A phenylalanine on one of the β-strands of a fimbrial biogenesis chaperone from Enterobacterales is the landmark of this site, an aromatic ring amid serines and charged side chains. The chaperone is the target, and the binder is a 118-residue nanobody. Everything said here about binding, structures and outcomes alike, comes from computed models and not from measurement.

The target sequence is: MFAPSLSDDLPVNHAKELSWSKNGNQIIVKNPSAFYINFMFIKVNGQSIVMKDKNFVAPFSSASYSLPAGGGGKVEWKIINDMGGQSDLYQSSL

The starting nanobody is: QVQLQESGGGLVQPGGSLRLSCIASGRTFGLLAMGWFRQVPGKERTFVSGIHLASGRTYYVNSVKGRFTISRDRAKNTVYLQMNSLKPEDTAVYYCAALEWGEDDTYWGQGTQVTVSS

The predicted pose of the binder on its target:
Amino acid sequence: MFAPSLSDDLPVNHAKELSWSKNGNQIIVKNPSAFYINFMFIKVNGQSIVMKDKNFVAPFSSASYSLPAGGGGKVEWKIINDMGGQSDLYQSSL
Amino acid sequence: QVQLQESGGGLVQPGGSLRLSCIASGRTFGLLAMGWFRQVPGKERTFVSGIHLASGRTYYVNSVKGRFTISRDRAKNTVYLQMNSLKPEDTAVYYCAALEWGEDDTYWGQGTQVTVSS
């Protein structure tokens, strides 16, 4: 259902390509794309992650956050799209 | 420890081509992605192109799309950046970069100079 003009690349097109991993008491996100990805929220097992001033991940870069109580299992996120609204909900396993 | 070594830079006329190579060595098993940044004097390094090593998916900044092509040779732990239709604004030091699974840091090479001038 996508028009060819949607082939113009946007941050929202790469939100699902983020890679998530756990390292000790931290969750790490990897952004392999060319865009800054700005998070509306990140949740682990339904609990929001505290991002403070680090609510983004730069192009071809990583960001890390403290895991909430209860540990990891499922990560969910939305990003802020180019129009200032929110994206679809994305999810991955840790 | 992962070490990255670039090669292939040089002097080329506008409209010319160069092919950069980056060989990864050391503990390469955990690499998620490899790519290229570039830096002009007085500016921060900026992303140019990248490739996800498992899937082969490629990424480009808009200013190089259609002119640059990234590729990989998984057997050699090597990525290539084919740079065509080079312009003076492509002049920079090009750095190979790598993202490692589970690590919060980026690995960097030493850089290779690309100069586009008549």

Numbering runs sequentially along each chain, not by an antibody scheme. In the starting model the target's ring, Phe60, is surrounded by the binder's Ala33 from CDR1, Phe37 and Phe47 from the framework, and Ala97 and Leu99 from CDR3. On one side, CDR2 presents Arg57 and Tyr59 to the target's Glu17. On the other, CDR3 runs across the target's strands, hydrogen bonding to Asn23, Lys30 and Ser64. Every mutation is in the binder, and each trial is made on the running best and compared with it.

Trial 1 combines Arg57Ser with Leu99Gly and ranks far worse. Arg57 forms a salt bridge with the target's Glu17, while Leu99 lies against its Phe60 and Ser61. Serine has no charge and glycine no side chain, so both interactions are presumably lost. The variant cannot be placed reliably on the target, and the damage cannot be divided between the mutations.

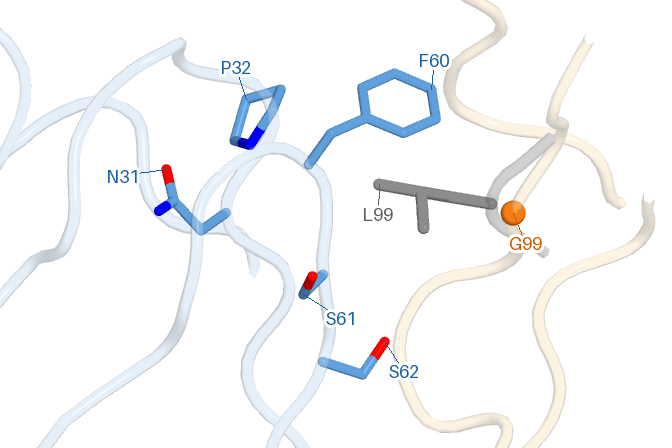
Leu99Gly overlaid on the earlier pose near the target's Pro32, Phe60 and Ser61, with the old side chain in gray, the new residue in orange and target residues in blue. Dashes in these pictures mark polar contacts in a single prediction; a bond that most other predictions lack is treated as absent in the text.

In trial 2, Arg57Met alone is predicted to diminish binding sharply, leaving no dependable binding mode. Methionine keeps much of arginine's length and flexibility and could in principle still lie against the target's Glu17, but it cannot form the salt bridge. The likely lesson is that this CDR2 position needs the charged tip as well as the reach.

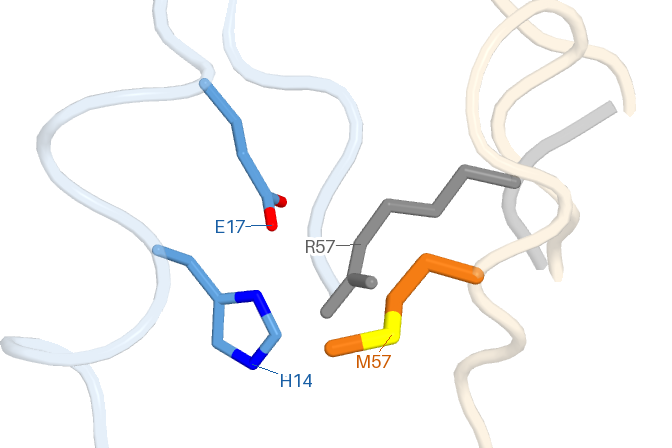
Arg57Met with the target's His14 and Glu17.

Gly35Trp, in trial 3, ranks far worse. Gly35 sits at the end of CDR1 and only grazes the target's Phe60. No credible complex emerges with tryptophan, probably because the indole claims the space that the target's ring occupies between the binder's side chains.

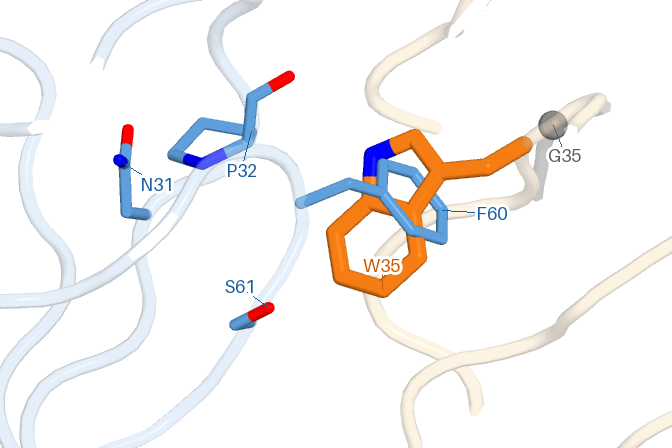
Gly35Trp superposed on the earlier pose, with the target's Pro32, Phe60 and Ser61.

Trial 4 tries Gly35Asp, which is also predicted to diminish binding greatly, with no settled placement. Aspartate is much smaller than tryptophan, but it would still add bulk beside the target's Phe60, and it would bury a carboxylate in hydrophobic surroundings.

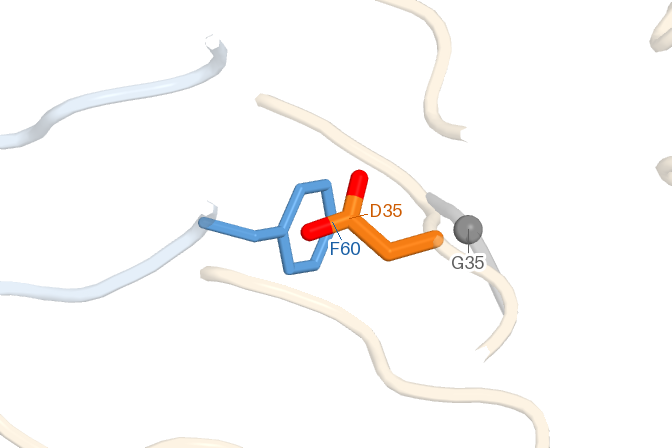
Gly35Asp overlaid on the earlier pose beside the target's Phe60.

With Ala33Val, trial 5 ranks far worse. The alanine's methyl group rests on the target's Phe60, and with valine the model no longer finds a convincing arrangement. Valine branches immediately next to the backbone, so its shape may be awkward here, although there are no new contacts to confirm that.

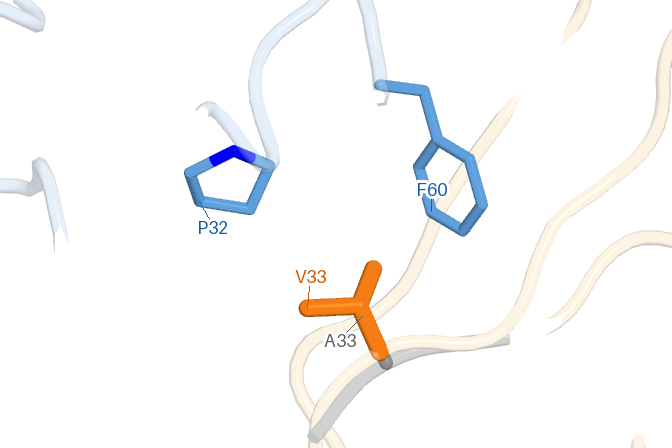
Ala33Val superposed on the earlier pose near the target's Pro32 and Phe60.

Trial 6 pairs Tyr59Glu with Leu99Gly, and the pair is predicted to diminish binding severely. Tyr59 lies against the target's His14, Glu17, Pro32 and Ser33 and hydrogen bonds to Glu17. Glutamate would remove the ring and bring like charges together, while glycine at 99 again withdraws packing from Phe60. Either could explain why the complex becomes uncertain.

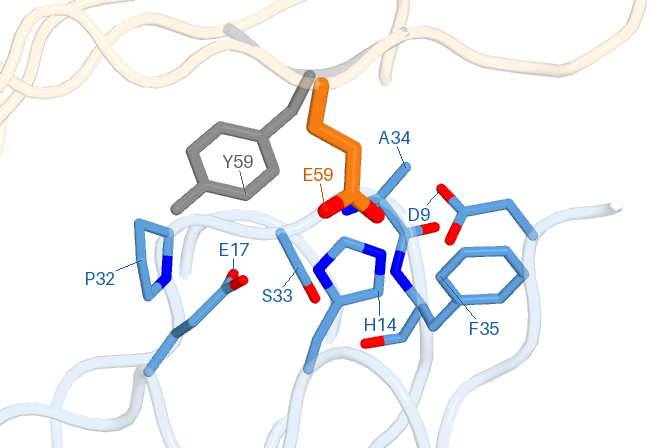
Tyr59Glu overlaid on the earlier pose, among target residues including His14, Glu17, Pro32 and Ser33.

Trial 7, Gly35Ala, ranks far worse too. A single methyl group in place of glycine's light touch on the target's Phe60 is enough to lose a trustworthy pose. Since alanine is small and uncharged, the simplest reading of all the substitutions here is that the absence of a side chain makes room for the ring. A need for glycine's backbone freedom would also fit.

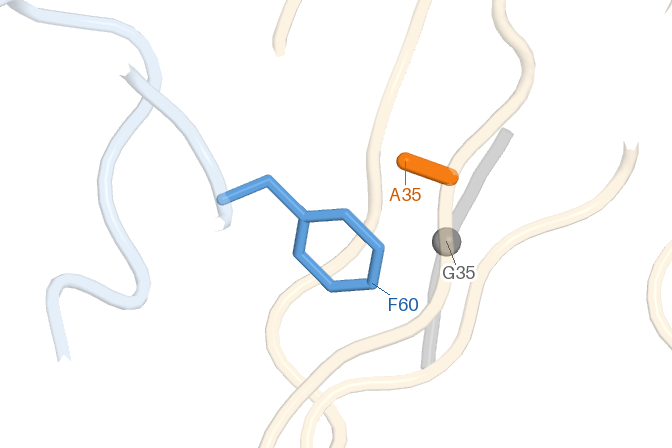
Gly35Ala next to the target's Phe60.

Thr106Arg, in trial 8, ranks about level with the running best. The CDR3 threonine only brushes the target's Phe60, whereas arginine packs against it and hydrogen bonds to its backbone and to Ser61. These additions bring no evident gain, perhaps because ordering and desolvating a long charged side chain costs what it earns. The starting design remains the running best.

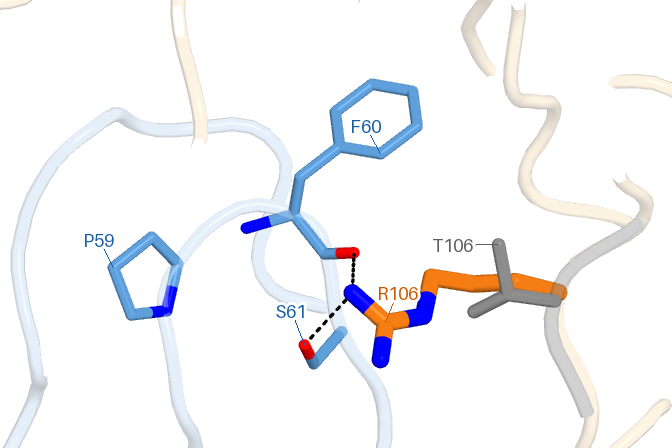
Thr106Arg with the target's Pro59, Phe60 and Ser61.

Trial 9 introduces Asp104Glu and is predicted to boost binding. The aspartate hydrogen bonds to the target's Ser64; glutamate keeps that bond, and the model also shows a backbone hydrogen bond to Ser62. The extra methylene may let the carboxylate reach its partner while CDR3 settles more comfortably along the strand. This variant becomes the running best.

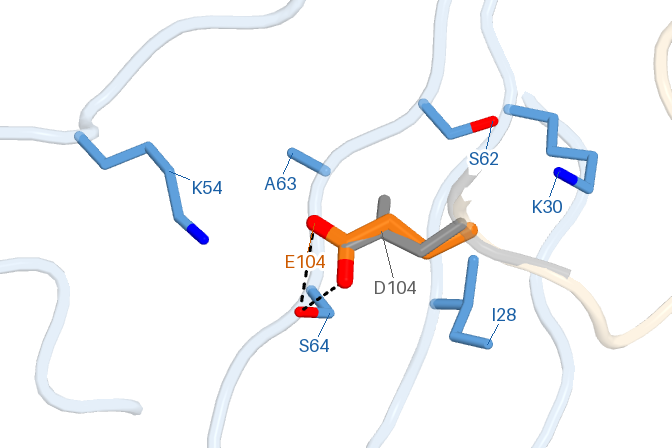
Asp104Glu among target residues including Ser62, Ala63 and Ser64.

In trial 10, Gly35Tyr together with Gly102Thr ranks far worse, and the binder has no reliable position. Gly102, in CDR3, had been making a backbone hydrogen bond to the target's Asn23. A tyrosine at 35 would be expected to crowd Phe60 and could account for the whole result, so little can be concluded about threonine at 102.

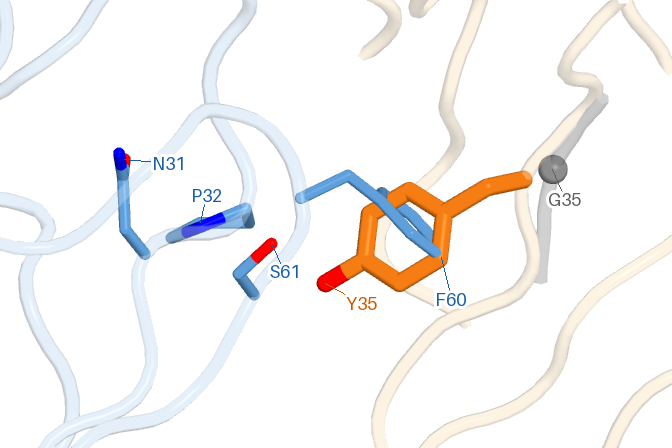
Gly35Tyr superposed on the earlier pose near the target's Pro32, Phe60 and Ser61.

Ala54Asp makes trial 11 rank worse. This CDR2 position has no persistent contact with the target as either alanine or aspartate, so the contacts offer no explanation. An indirect effect on the loop's shape or charge is possible.

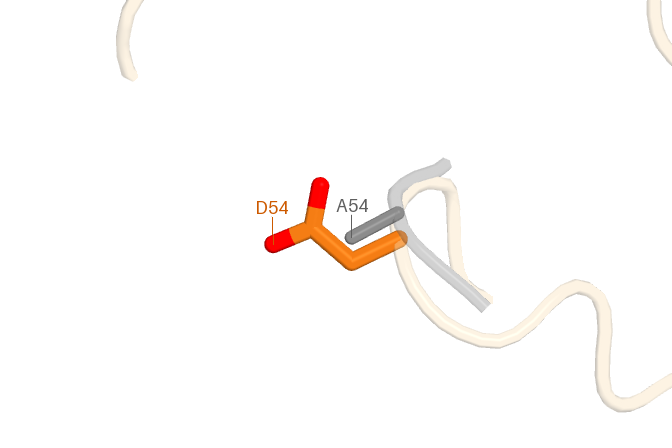
Ala54Asp, with no target residue near enough to be drawn.

Trial 12 makes Tyr59Phe and Glu100Tyr, which together are predicted to diminish binding heavily. Phenylalanine keeps the ring at 59 but lacks the hydroxyl that bonds to the target's Glu17. Glu100 bonds to the target's Lys30 through the backbone, which tyrosine could do as well, though its bulk and lack of charge might disturb the loop. With no well-defined complex to inspect, neither mutation can be singled out.

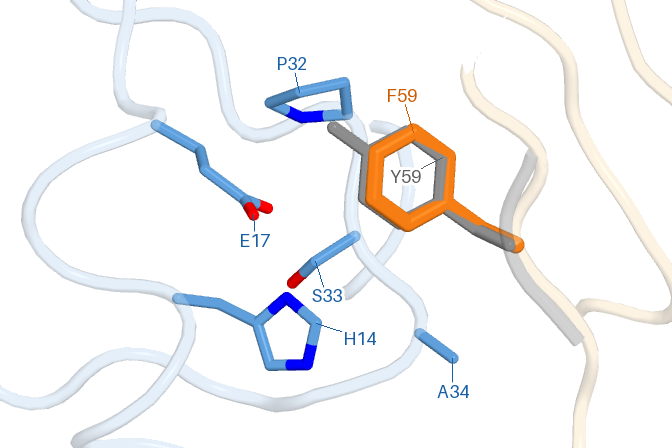
Tyr59Phe with the target's His14, Glu17, Pro32, Ser33 and Ala34.

Tyr59His with Glu104Asp, in trial 13, ranks worse. Histidine preserves the hydrogen bond to the target's Glu17 and the packing on Pro32 and Ser33, but the smaller ring no longer rests on His14. The other mutation undoes the gain of trial 9 and may explain the decline by itself. Notably, aspartate here retains both the Ser64 bond and the backbone bond to Ser62, so the latter is not unique to glutamate, whose advantage is probably a subtler matter of geometry.

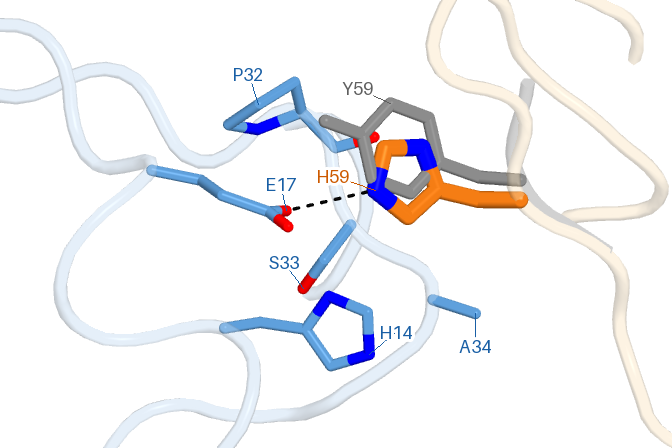
Tyr59His beside the target's His14, Glu17, Pro32 and Ser33.

Trial 14 joins Gly35Asp to Leu99Phe and is predicted to diminish binding. The nanobody now docks differently: both positions leave the target's Phe60, with Phe99 lying against Met40 and Gly85, and Asp35 just skimming Gly84 and Gly85. This suggests that the altered surface no longer accommodates the ring. The new contacts belong to another arrangement and do not show that aspartate is tolerated in the original one.

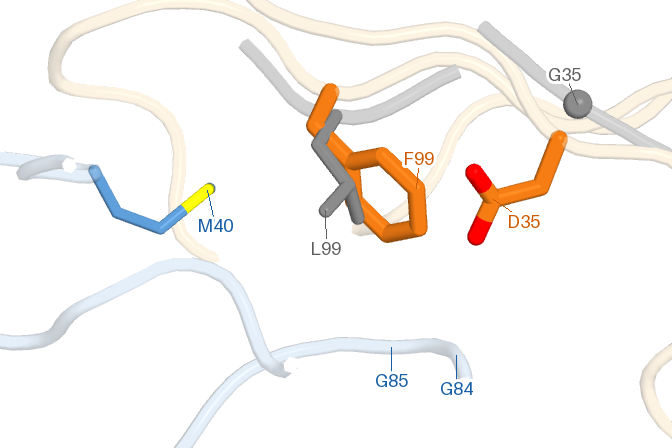
Leu99Phe and Gly35Asp with the target's Met40, Gly84 and Gly85, the earlier binder overlaid on the variant's pose.

Ala33Leu and Trp101Glu come together in trial 15, which ranks better. Leucine keeps the contact with the target's Phe60 and extends it to Pro32. It is larger than valine, so size alone is unlikely to explain trial 5; branching one carbon farther out may be what lets it fit. Meanwhile, glutamate at 101 gives up tryptophan's packing on the target's Ser21 and makes only a glancing contact with Lys30, whose positive charge may suit it. The binder's Leu32 also loses its contact with Lys30, and Ala97 its contact with Phe60. Neither mutation is tested alone, so the credit belongs to the pair, and both enter the running best.

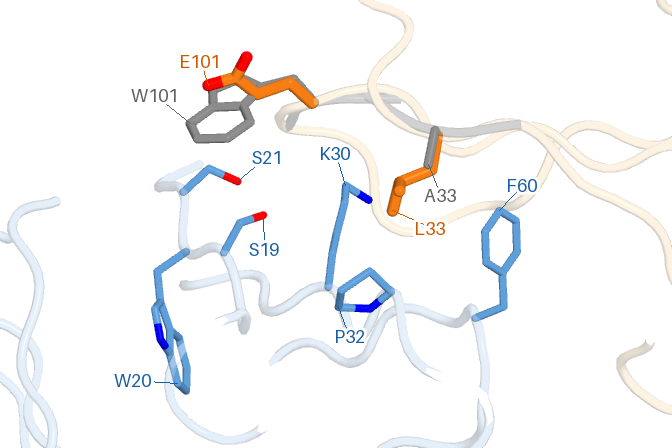
Trp101Glu and Ala33Leu with target residues including Ser21, Lys30, Pro32 and Phe60.

Trial 16, Tyr59Ser plus Glu103Tyr, ranks far worse and yields no persuasive pose. Serine has a hydroxyl, but it is probably too short to reach the target's Glu17 or cover His14, Pro32 and Ser33. Glu103 makes a backbone hydrogen bond to the target's Lys30, and tyrosine there would add bulk and remove a negative charge near that lysine. The two effects cannot be separated.

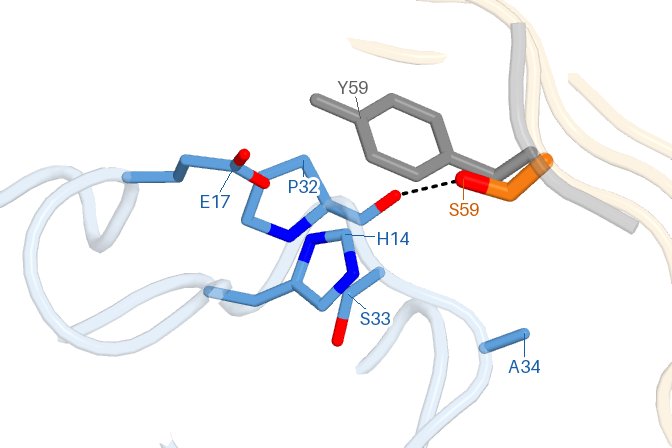
Tyr59Ser near the target's His14, Glu17, Pro32 and Ser33.

Trial 17 returns to Gly35Asp, now on the updated running best, and it is again predicted to diminish binding drastically. Glycine still lies at the very edge of the target's Phe60, and aspartate again leaves the placement unresolved. The mutations gained since trial 4 have apparently made this spot no more forgiving.

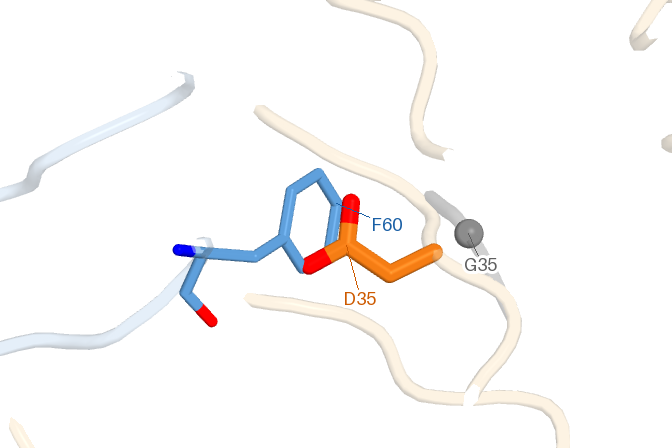
Gly35Asp superposed on the earlier pose next to the target's Phe60.

Gly102Phe, in trial 18, is predicted to boost binding. In the running best, Gly102 makes backbone hydrogen bonds to the target's Ser21 and Asn23. Phenylalanine keeps the bond to Asn23 and lays its ring on Ser21, while the backbone bond to Ser21 now comes from the neighboring Glu101. The binder's Leu32 also regains its packing on Lys30. The ring seems to cover strand surface left open when Trp101 was replaced, without sacrificing the loop's backbone bonding. This becomes the running best.

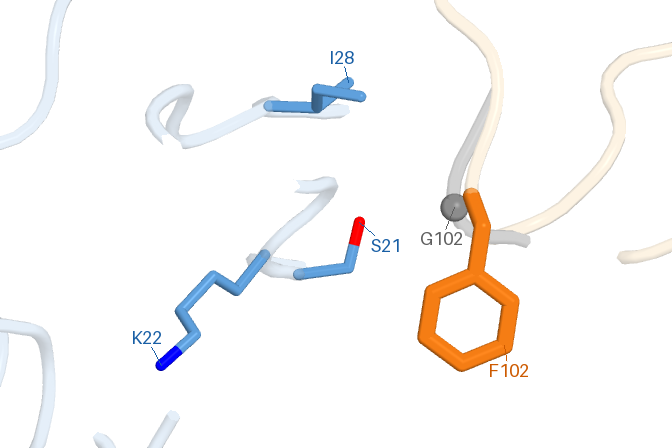
Gly102Phe with the target's Ser21, Lys22 and Ile28.

In trial 19, Leu32Phe with Gly35Leu ranks far worse, with no secure binding mode. Leu32 lies against the target's Lys30, and a rigid ring may fit there less well. However, leucine at 35 would be expected to obstruct Phe60 by itself, so the effect of phenylalanine at 32 remains open.

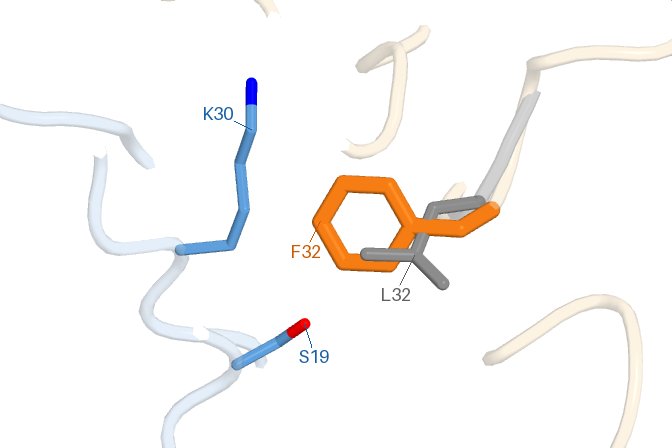
Leu32Phe overlaid on the earlier pose near the target's Ser19 and Lys30.

The best design overall is that of trial 18, carrying Ala33Leu, Trp101Glu, Gly102Phe and Asp104Glu. It ranks far better than the start, and its interface is predicted with confidence. In this model Glu104 also packs along the target's Ser62, Ala63 and Ser64, and the framework's Lys65 forms a salt bridge with the target's Asp9.

The final sequence is: QVQLQESGGGLVQPGGSLRLSCIASGRTFGLLLMGWFRQVPGKERTFVSGIHLASGRTYYVNSVKGRFTISRDRAKNTVYLQMNSLKPEDTAVYYCAALEEFEEDTYWGQGTQVTVSS

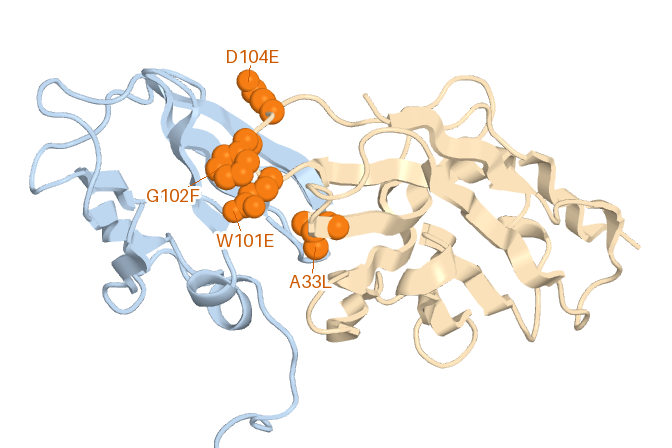
The final complex, with the target in pale blue, the binder in pale orange and the side chains that differ from the start as orange spheres.

The predictions favor, above all, a hydrophobic pocket for the target's Phe60, lined by the binder's Leu33, Phe37, Phe47 and Leu99, with glycine left at 35. Every side chain tried at 35 belongs to a design that ranks worse, even alanine on its own. Valine at 33 is also to be avoided, whereas leucine, introduced together with Glu101, reaches both Phe60 and Pro32.

At the target's Glu17, the models favor the positive charge of Arg57 and, at 59, a ring that can also hydrogen bond, although tyrosine is only ever replaced alongside another mutation. Along the target's strands, they favor a CDR3 that keeps its backbone bonds to Ser21, Asn23, Lys30 and Ser62, with an aromatic ring at 102 over Ser21 and glutamate in preference to aspartate at 104 facing Ser64. Arginine at 106 adds contacts without predicted benefit, and aspartate at 54 is disfavored even though it lies away from the interface.